# Shaping an antibody interface against a DUF2190 protein

The target was a DUF2190 domain-containing protein from Lentisphaeria, and the sequence used may represent just one of its domains. The binder was an antibody Fv.

Target sequence: MQARYIQRGESIDFLPDRDIAAGEIVIRNGLIGVARIPVKKGTLGSLALSGVFDVTKPVRCAFSVGAAVYWDTVRQSAVTSGEVLLGLAAESSKLNDSHVRVILNSGGITINNNEATLNWQTIN

Starting antibody: VH: EVKLEESGGGLVQPGGSMKLSCVASGFTFSDYFMNWVRQSPEKGLEWVAEILNKPNGYGTHYAESVKGRFTISRDDSKSSVYLQMNNLRPEDTGIYYCTRELNGKFDYWGQGTLVTVSA VL: DIVLTQSPASLAVSLGQRATISCRASESVRLDKFLYLNWFQQKPGQPPKLLIYSAKILASGVPARFSGSGSGTDFSLNIHPMEEDDIAMYFCQQNLEYPLTFGGGTKLEIK

Predicted structure:
Amino acid sequence: MQARYIQRGESIDFLPDRDIAAGEIVIRNGLIGVARIPVKKGTLGSLALSGVFDVTKPVRCAFSVGAAVYWDTVRQSAVTSGEVLLGLAAESSKLNDSHVRVILNSGGITINNNEATLNWQTIN
Amino acid sequence: EVKLEESGGGLVQPGGSMKLSCVASGFTFSDYFMNWVRQSPEKGLEWVAEILNKPNGYGTHYAESVKGRFTISRDDSKSSVYLQMNNLRPEDTGIYYCTRELNGKFDYWGQGTLVTVSA
Amino acid sequence: DIVLTQSPASLAVSLGQRATISCRASESVRLDKFLYLNWFQQKPGQPPKLLIYSAKILASGVPARFSGSGSGTDFSLNIHPMEEDDIAMYFCQQNLEYPLTFGGGTKLEIK
């Protein structure tokens, strides 16, 4: 048997090495998730890998619906470009809004007329 | 390599008009907000005008001192931003920089173009 | 308008020592958890160069001897150790509210 179904993959278990706050974005070896409830260091918690989340953003940073939303790990905010892709904006956001609504892990697939290949590396 | 090149500066009499241009290359121009910032010995650095990108409706904002006299515009197909300056005053004298803005960061500035408003 | 007042206007620092430049805002430039205070370096005959954004975060390619601190209305730019390459004008900027505003600048020299 080359593969066995385990679960839908909407959430995974994780064992944090520090206290994790509710709503915190957690990045683990390229896996991006949200802790929906607080998790104490050393206790088994759950990390959401899908869903629609309101993610903090600074002013002067706005998104159109369907735009790629990135995470700035230093500023701890949604940004319009970067290396860590959170997903796509579910709704437009205005310049001075405090949050952008993100469909978590809804990465883009780059397809052009001369290429019919999935750009897997860009999504992760 | 990112480049921003201003042009169109020079000597102009009070009450005159001038149009500045800034041509961009080396990045996706249409993603950026564009700003004009001027510098003079008397006033230092002074923000002049901003034009947002297409998803933000190309919204414009102006310093109070230039409102009604200056117009910022952009042409994404030419990777260019412009500043039309009318009814110029001596206090508009300075070096005019174009600068790109993404996520609130003004991370690249052109070399500037000198505007002198003098009788 | 948010007025930024820099001090001192001019500062001379010996090589290897610490330079500290202050910027005071007339109103808080904090909204939620974000600080809207940036620092620029300008060498003679050159445009400004972004050093620090969000009060404390180094821009790409900026040496670790630069650091920013502060919250709300009082901010500092620190340079340690001072090097000859750091001779320049330094400006703070707020980008919370229109009009965007700059400090008056601080000239940094070698003592």

The site consisted mostly of loops, centred on the stretches from Thr56 to Ser64 and Val74 to Ser81, with Leu95 also contributing. Below, H: and L: mark the antibody's heavy and light chains, and unprefixed residues belong to the target. Numbering is sequential along each chain and follows no antibody scheme.

All structures were modelled, and each verdict on binding came from computation rather than measurement.

## Trial 1

The first substitution was H:asparagine 103 to aspartate, in CDR-H3. The asparagine had rested against Val79 and hydrogen-bonded to the side chain and backbone of Thr80.

Predicted binding improved, making this the running best. H:Asp103 kept those contacts, packed against Thr80 and added a hydrogen bond from its own backbone to Arg75, which L:Tyr53 now also touched. A negative charge may suit this arginine-bearing surface, although no new salt bridge appeared.

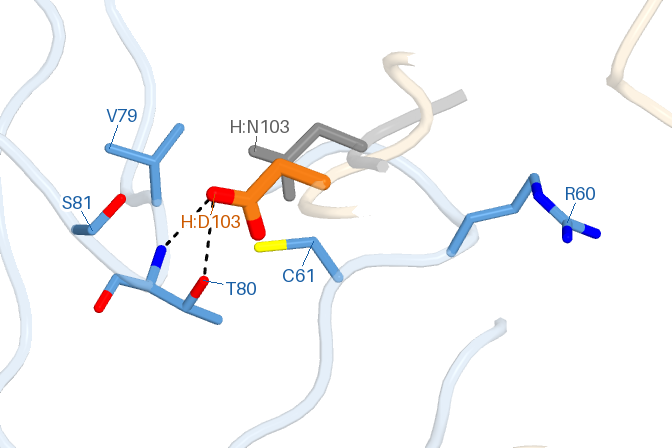
H:Asn103 to aspartate near Val79, Thr80 and Ser81, with the old side chain gray, the new one orange and target residues blue. Here and below, any dashes link polar atoms that lie close in one sampled model; the text follows the consensus of the predictions, so the two can differ.

## Trial 2

This trial combined H:glutamate 50 to tryptophan, H:leucine 52 to valine, H:aspartate 103 to valine and L:phenylalanine 34 to tyrosine. H:Glu50 had formed a salt bridge with Arg60, H:Leu52 had grazed Leu95, and H:Asp103 had bonded to Thr80. L:Phe34 had lain against Lys57, Pro58 and Ser77.

The variant was far inferior by the score, and its position on the target could not be modelled reliably. Losing two acidic groups and their polar contacts was a plausible cause, but no single substitution could be blamed.

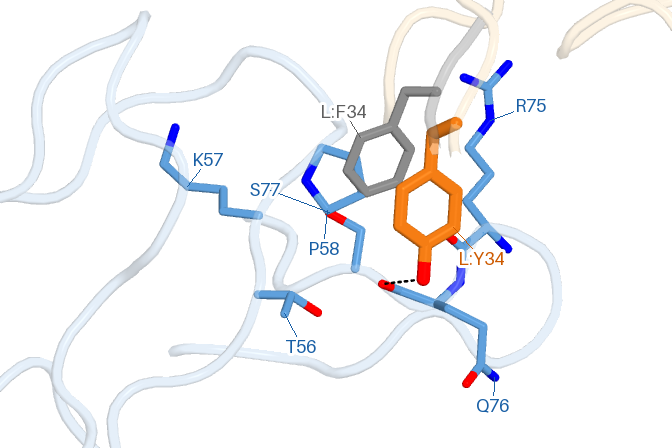
L:Phe34 to tyrosine beside Lys57, Pro58 and Ser77.

## Trial 3

Next came H:glutamate 50 to aspartate, H:aspartate 103 to serine, H:lysine 105 to phenylalanine and L:leucine 31 to threonine. The first two positions had held Arg60 and Thr80, while the latter two had only brushed Arg75 and Val59, respectively.

Predicted binding was essentially unchanged, and the running best stayed. H:Asp50 preserved the salt bridge, while H:Ser103 kept only a hydrogen bond to Thr80. H:Phe105 still brushed Arg75, and L:Thr31 made no lasting contact. New packing by L:Lys33 and L:Tyr98 may have offset the losses.

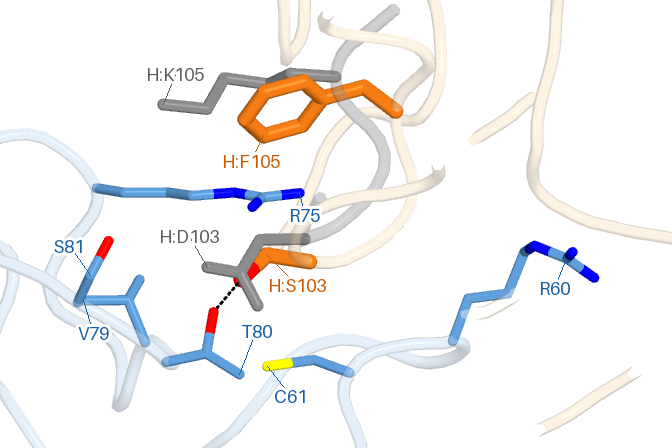
H:Asp103 to serine and H:Lys105 to phenylalanine, with Arg75, Val79 and Thr80.

## Trial 4

The lone substitution here was L:alanine 59 to histidine, at a CDR-L2 position with no persistent target contact.

The expected affinity stayed about level, and the running best was kept. The histidine did not engage the target either, which probably explains the indifference.

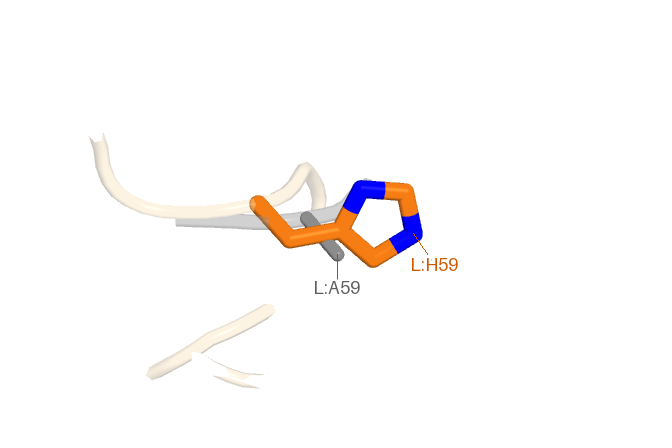
L:Ala59 to histidine, with no target residue near enough to draw.

## Trial 5

This variant carried H:phenylalanine 33 to leucine, H:aspartate 103 to methionine, L:phenylalanine 34 to tryptophan and L:tyrosine 53 to alanine. In that order, the old residues had contacted Leu95, the Thr80 region, the surface around Pro58, and Arg75.

These changes were expected to reduce affinity sharply, and no dependable complex emerged. Two aromatic rings were removed, a third was enlarged and a hydrogen-bonding side chain was lost, so several contacts may have suffered together.

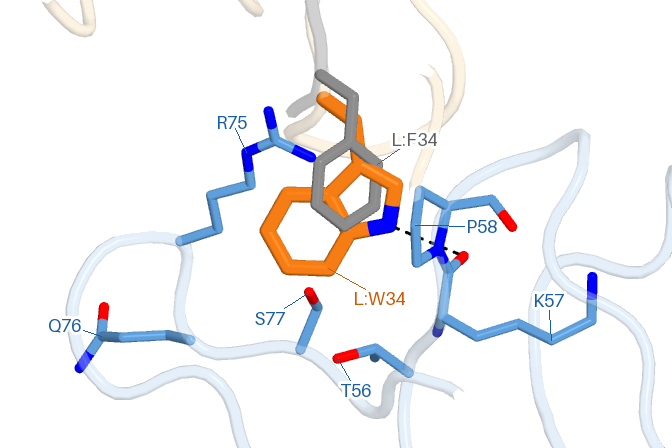
L:Phe34 to tryptophan near Lys57, Pro58 and Ser77.

## Trial 6

In CDR-L2, the substitution was L:serine 54 to glutamine. The serine had hydrogen-bonded to Arg75.

Predicted binding fell steeply, leaving the antibody without a convincing placement. Glutamine can also form hydrogen bonds, so size was the likelier problem: the longer side chain may not have fitted beside Arg75.

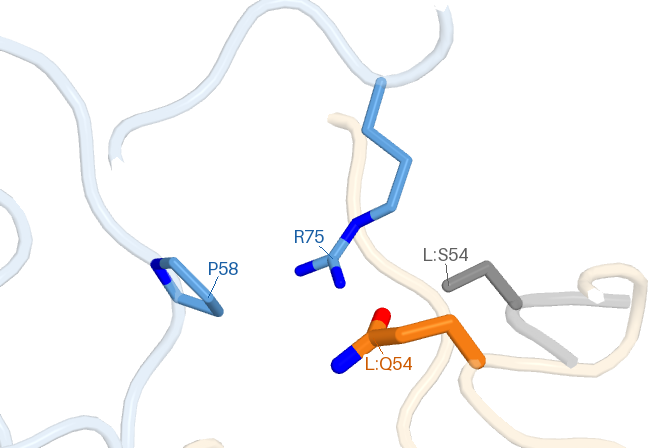
L:Ser54 to glutamine next to Pro58 and Arg75.

## Trial 7

This trial tested L:leucine 100 to phenylalanine, where the CDR-L3 leucine had leaned on Arg60.

The two designs were about equal by the score, so the leucine stayed. The ring also packed against Arg60. Elsewhere, H:Asp103 reached Cys61 and L:Asn95 lost touch with Arg60. Either hydrophobic side chain seemed able to support the arginine.

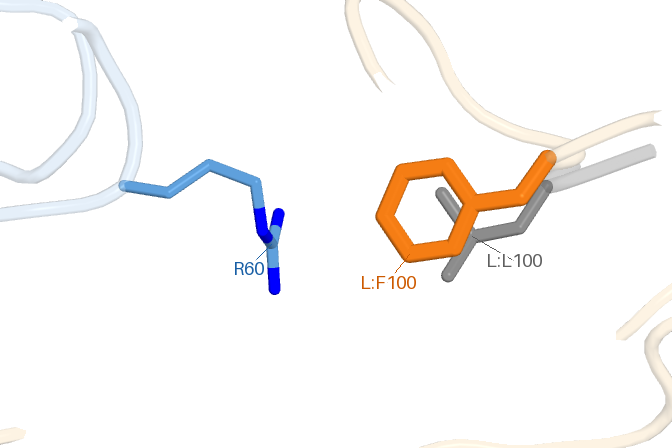
L:Leu100 to phenylalanine beside Arg60.

## Trial 8

The next substitution was L:tyrosine 36 to phenylalanine, in CDR-L1. The tyrosine had packed against Pro58 and Val59 and hydrogen-bonded to the Val59 backbone.

The result was a large reduction in predicted binding. Phenylalanine retained the packing but, lacking the hydroxyl, lost the hydrogen bond. That bond therefore appeared important, perhaps because a covered backbone group is costly to leave without a partner.

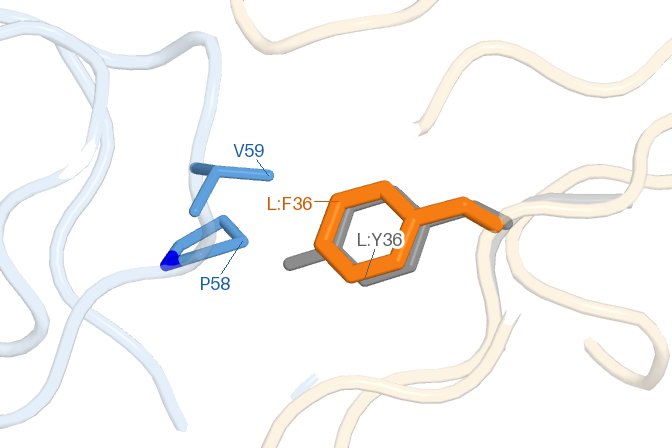
L:Tyr36 to phenylalanine with Pro58 and Val59.

## Trial 9

Four substitutions came together: H:glycine 57 to asparagine, H:glycine 104 to asparagine, L:alanine 59 to histidine and L:asparagine 95 to leucine. H:Gly104 had just grazed Arg60, and L:Asn95 had packed against it. The other two had made no regular contact.

The combination was expected to enhance affinity, and all four entered the running best. H:Asn104 packed against Pro58 and Arg75 and hydrogen-bonded to Arg75 and the Val59 backbone. L:Leu95 lay against Arg60, while H:Asn57 and L:His59 stayed off the target. H:Asp103 gained Cys61, but both it and L:Tyr53 lost their Arg75 contacts. The link that H:Asn104 made between two target stretches was an appealing explanation, though it was never tested alone.

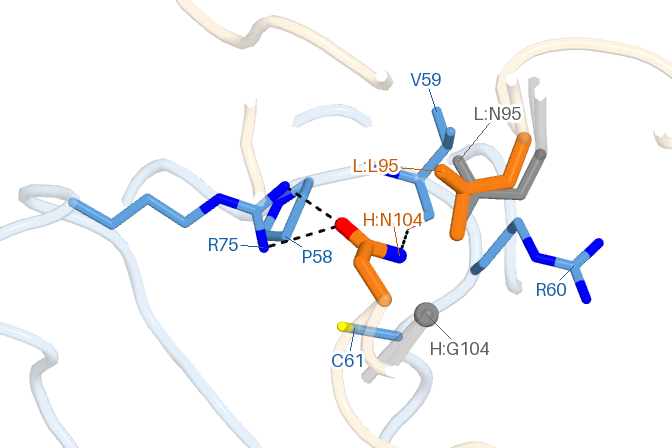
H:Gly104 to asparagine and L:Asn95 to leucine among Pro58, Val59, Arg60 and Arg75.

## Trial 10

This set comprised H:leucine 102 to glutamine, L:valine 29 to leucine, L:phenylalanine 34 to asparagine and L:isoleucine 57 to asparagine. H:Leu102 had skimmed Thr80 and Ser81, and L:Val29 had no stable contact. L:Phe34 had covered Lys57, Pro58, Arg75 and Ser77, and L:Ile57 had met Val74 and Arg75.

By the score the variant was greatly inferior, and its binding mode was uncertain. Three hydrophobic side chains became polar at once, which may have removed too much nonpolar packing.

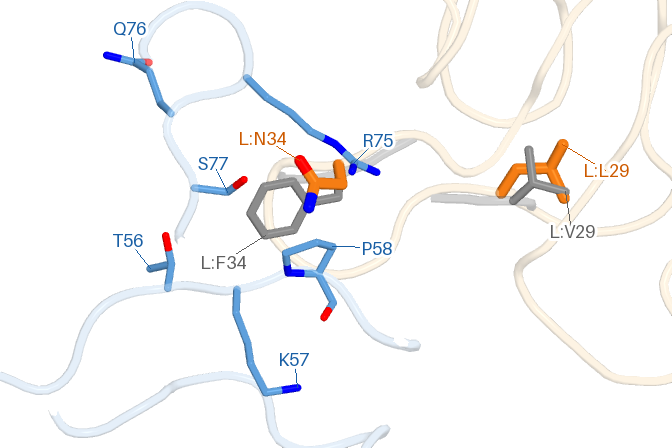
L:Phe34 to asparagine and L:Val29 to leucine, overlaid on the earlier design's pose, with Lys57, Pro58, Arg75 and Ser77.

## Trial 11

The substitutions were H:phenylalanine 33 to leucine, H:glutamate 101 to aspartate, L:phenylalanine 34 to leucine and L:leucine 95 to isoleucine. The two rings had contacted Leu95 and the Pro58 region, respectively. H:Glu101 had formed a salt bridge with Arg60, against which L:Leu95 had packed.

Predicted binding was reduced, and the set was dropped. The salt bridge survived, but H:Leu33 left Leu95 to H:Leu52, L:Leu34 lost Lys57, and L:Ile95 only brushed Val59 and Arg60. H:Asn104 also swapped its Arg75 bond for one to Arg60. Individually conservative changes may have added up to a looser fit.

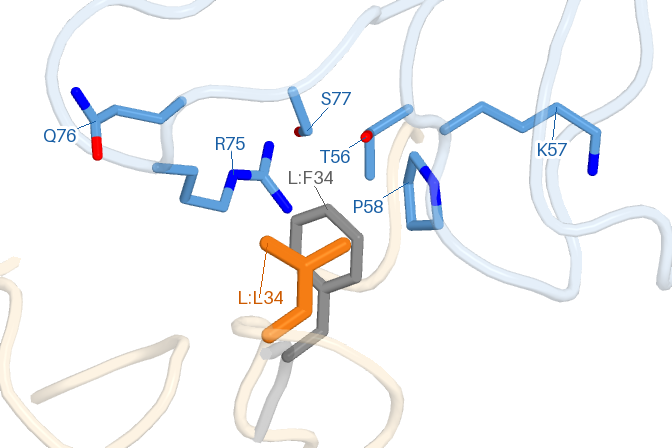
L:Phe34 to leucine near Lys57, Pro58, Arg75 and Ser77.

## Trial 12

In CDR-H2, the substitution was H:proline 55 to valine. The proline had made only glancing contact with Ser64.

Predicted binding held roughly steady, and the proline was retained. Valine packed against Ala62 and Ser64, and H:Phe33 gained contact with Arg60. The contacts did not explain why this extra packing brought no benefit.

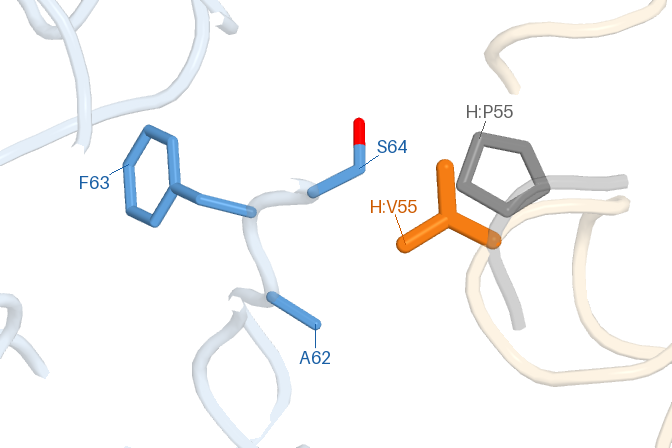
H:Pro55 to valine alongside Ala62, Phe63 and Ser64.

## Trial 13

This trial made the substitution L:tyrosine 98 to glutamate, replacing a hydrogen-bond partner of Arg60.

Affinity was expected to remain much the same, so the running best stood. Glutamate formed a salt bridge with Arg60. Since H:Glu50 and H:Glu101 already paired with that arginine, a further acid may have had little to add.

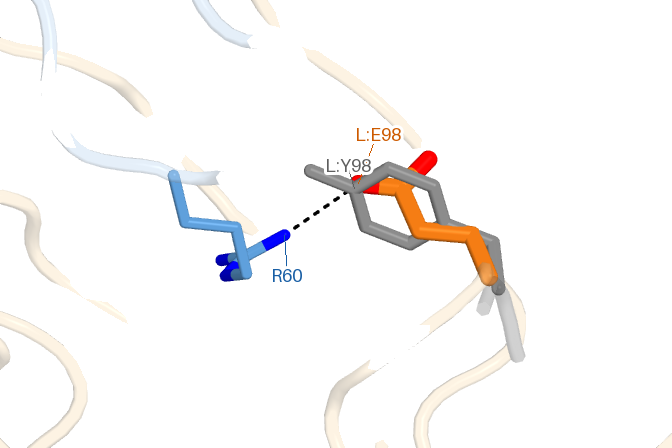
L:Tyr98 to glutamate beside Arg60.

## Trial 14

Here the substitution was H:lysine 105 to leucine, in CDR-H3. In the running best, the lysine had no consistent target contact.

The variant was superior by the score and became the running best. Leucine only grazed Arg75, but H:Asp103 and L:Tyr53 regained their contacts with it. H:Asn104 and L:Phe34 stopped packing against Arg75, as did L:Lys33 against Gln76. Removing a positive charge near the arginine may have helped. Phenylalanine had also removed it in trial 3 without a net gain, though other substitutions clouded that comparison.

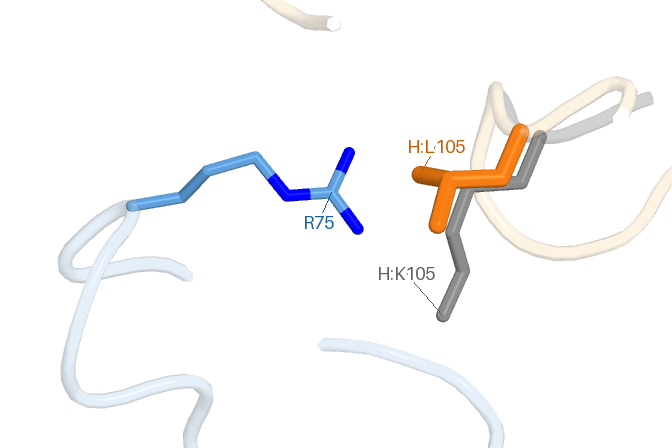
H:Lys105 to leucine near Arg75.

## The final design

The trial 14 design was the best overall, carrying H:Asn57, H:Asp103, H:Asn104, H:Leu105, L:His59 and L:Leu95. Its predicted binding was far better than that of the starting antibody, although the modelled interface was only moderately confident.

Final antibody: VH: EVKLEESGGGLVQPGGSMKLSCVASGFTFSDYFMNWVRQSPEKGLEWVAEILNKPNNYGTHYAESVKGRFTISRDDSKSSVYLQMNNLRPEDTGIYYCTRELDNLFDYWGQGTLVTVSA VL: DIVLTQSPASLAVSLGQRATISCRASESVRLDKFLYLNWFQQKPGQPPKLLIYSAKILHSGVPARFSGSGSGTDFSLNIHPMEEDDIAMYFCQQLLEYPLTFGGGTKLEIK

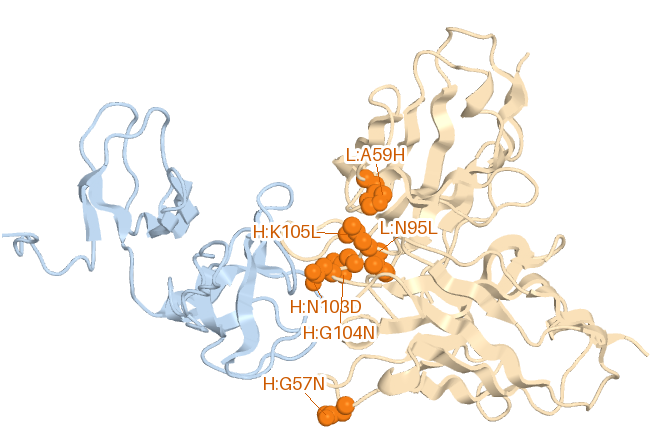
The whole final complex, with the target pale blue, the binder pale orange and side chains that differ from the start as orange spheres.

## What this target wants from a binder

The predictions favored surrounding Arg60 with acids at H:50 and H:101, hydrophobic side chains at L:95 and L:100, and a polar partner at L:98. Around Arg75, they favored a small residue at L:54, packing from L:Tyr53 and L:Ile57, and leucine over lysine at H:105.

Hydrogen bonds to the target's backbone also featured: L:Tyr36 and H:Asn104 to Val59, and H:Asp103 to Thr80 and Ser81. H:Phe33 covered Leu95 and L:Phe34 covered the Pro58 region. Every variant replacing either ring fared worse, though always with other substitutions present.

The clearest things to avoid, according to the predictions, were removing the L:Tyr36 hydroxyl and lengthening L:Ser54 to glutamine. Disrupting several established contacts at once was also risky, while another acid at Arg60 or extra packing near Ser64 offered no evident gain.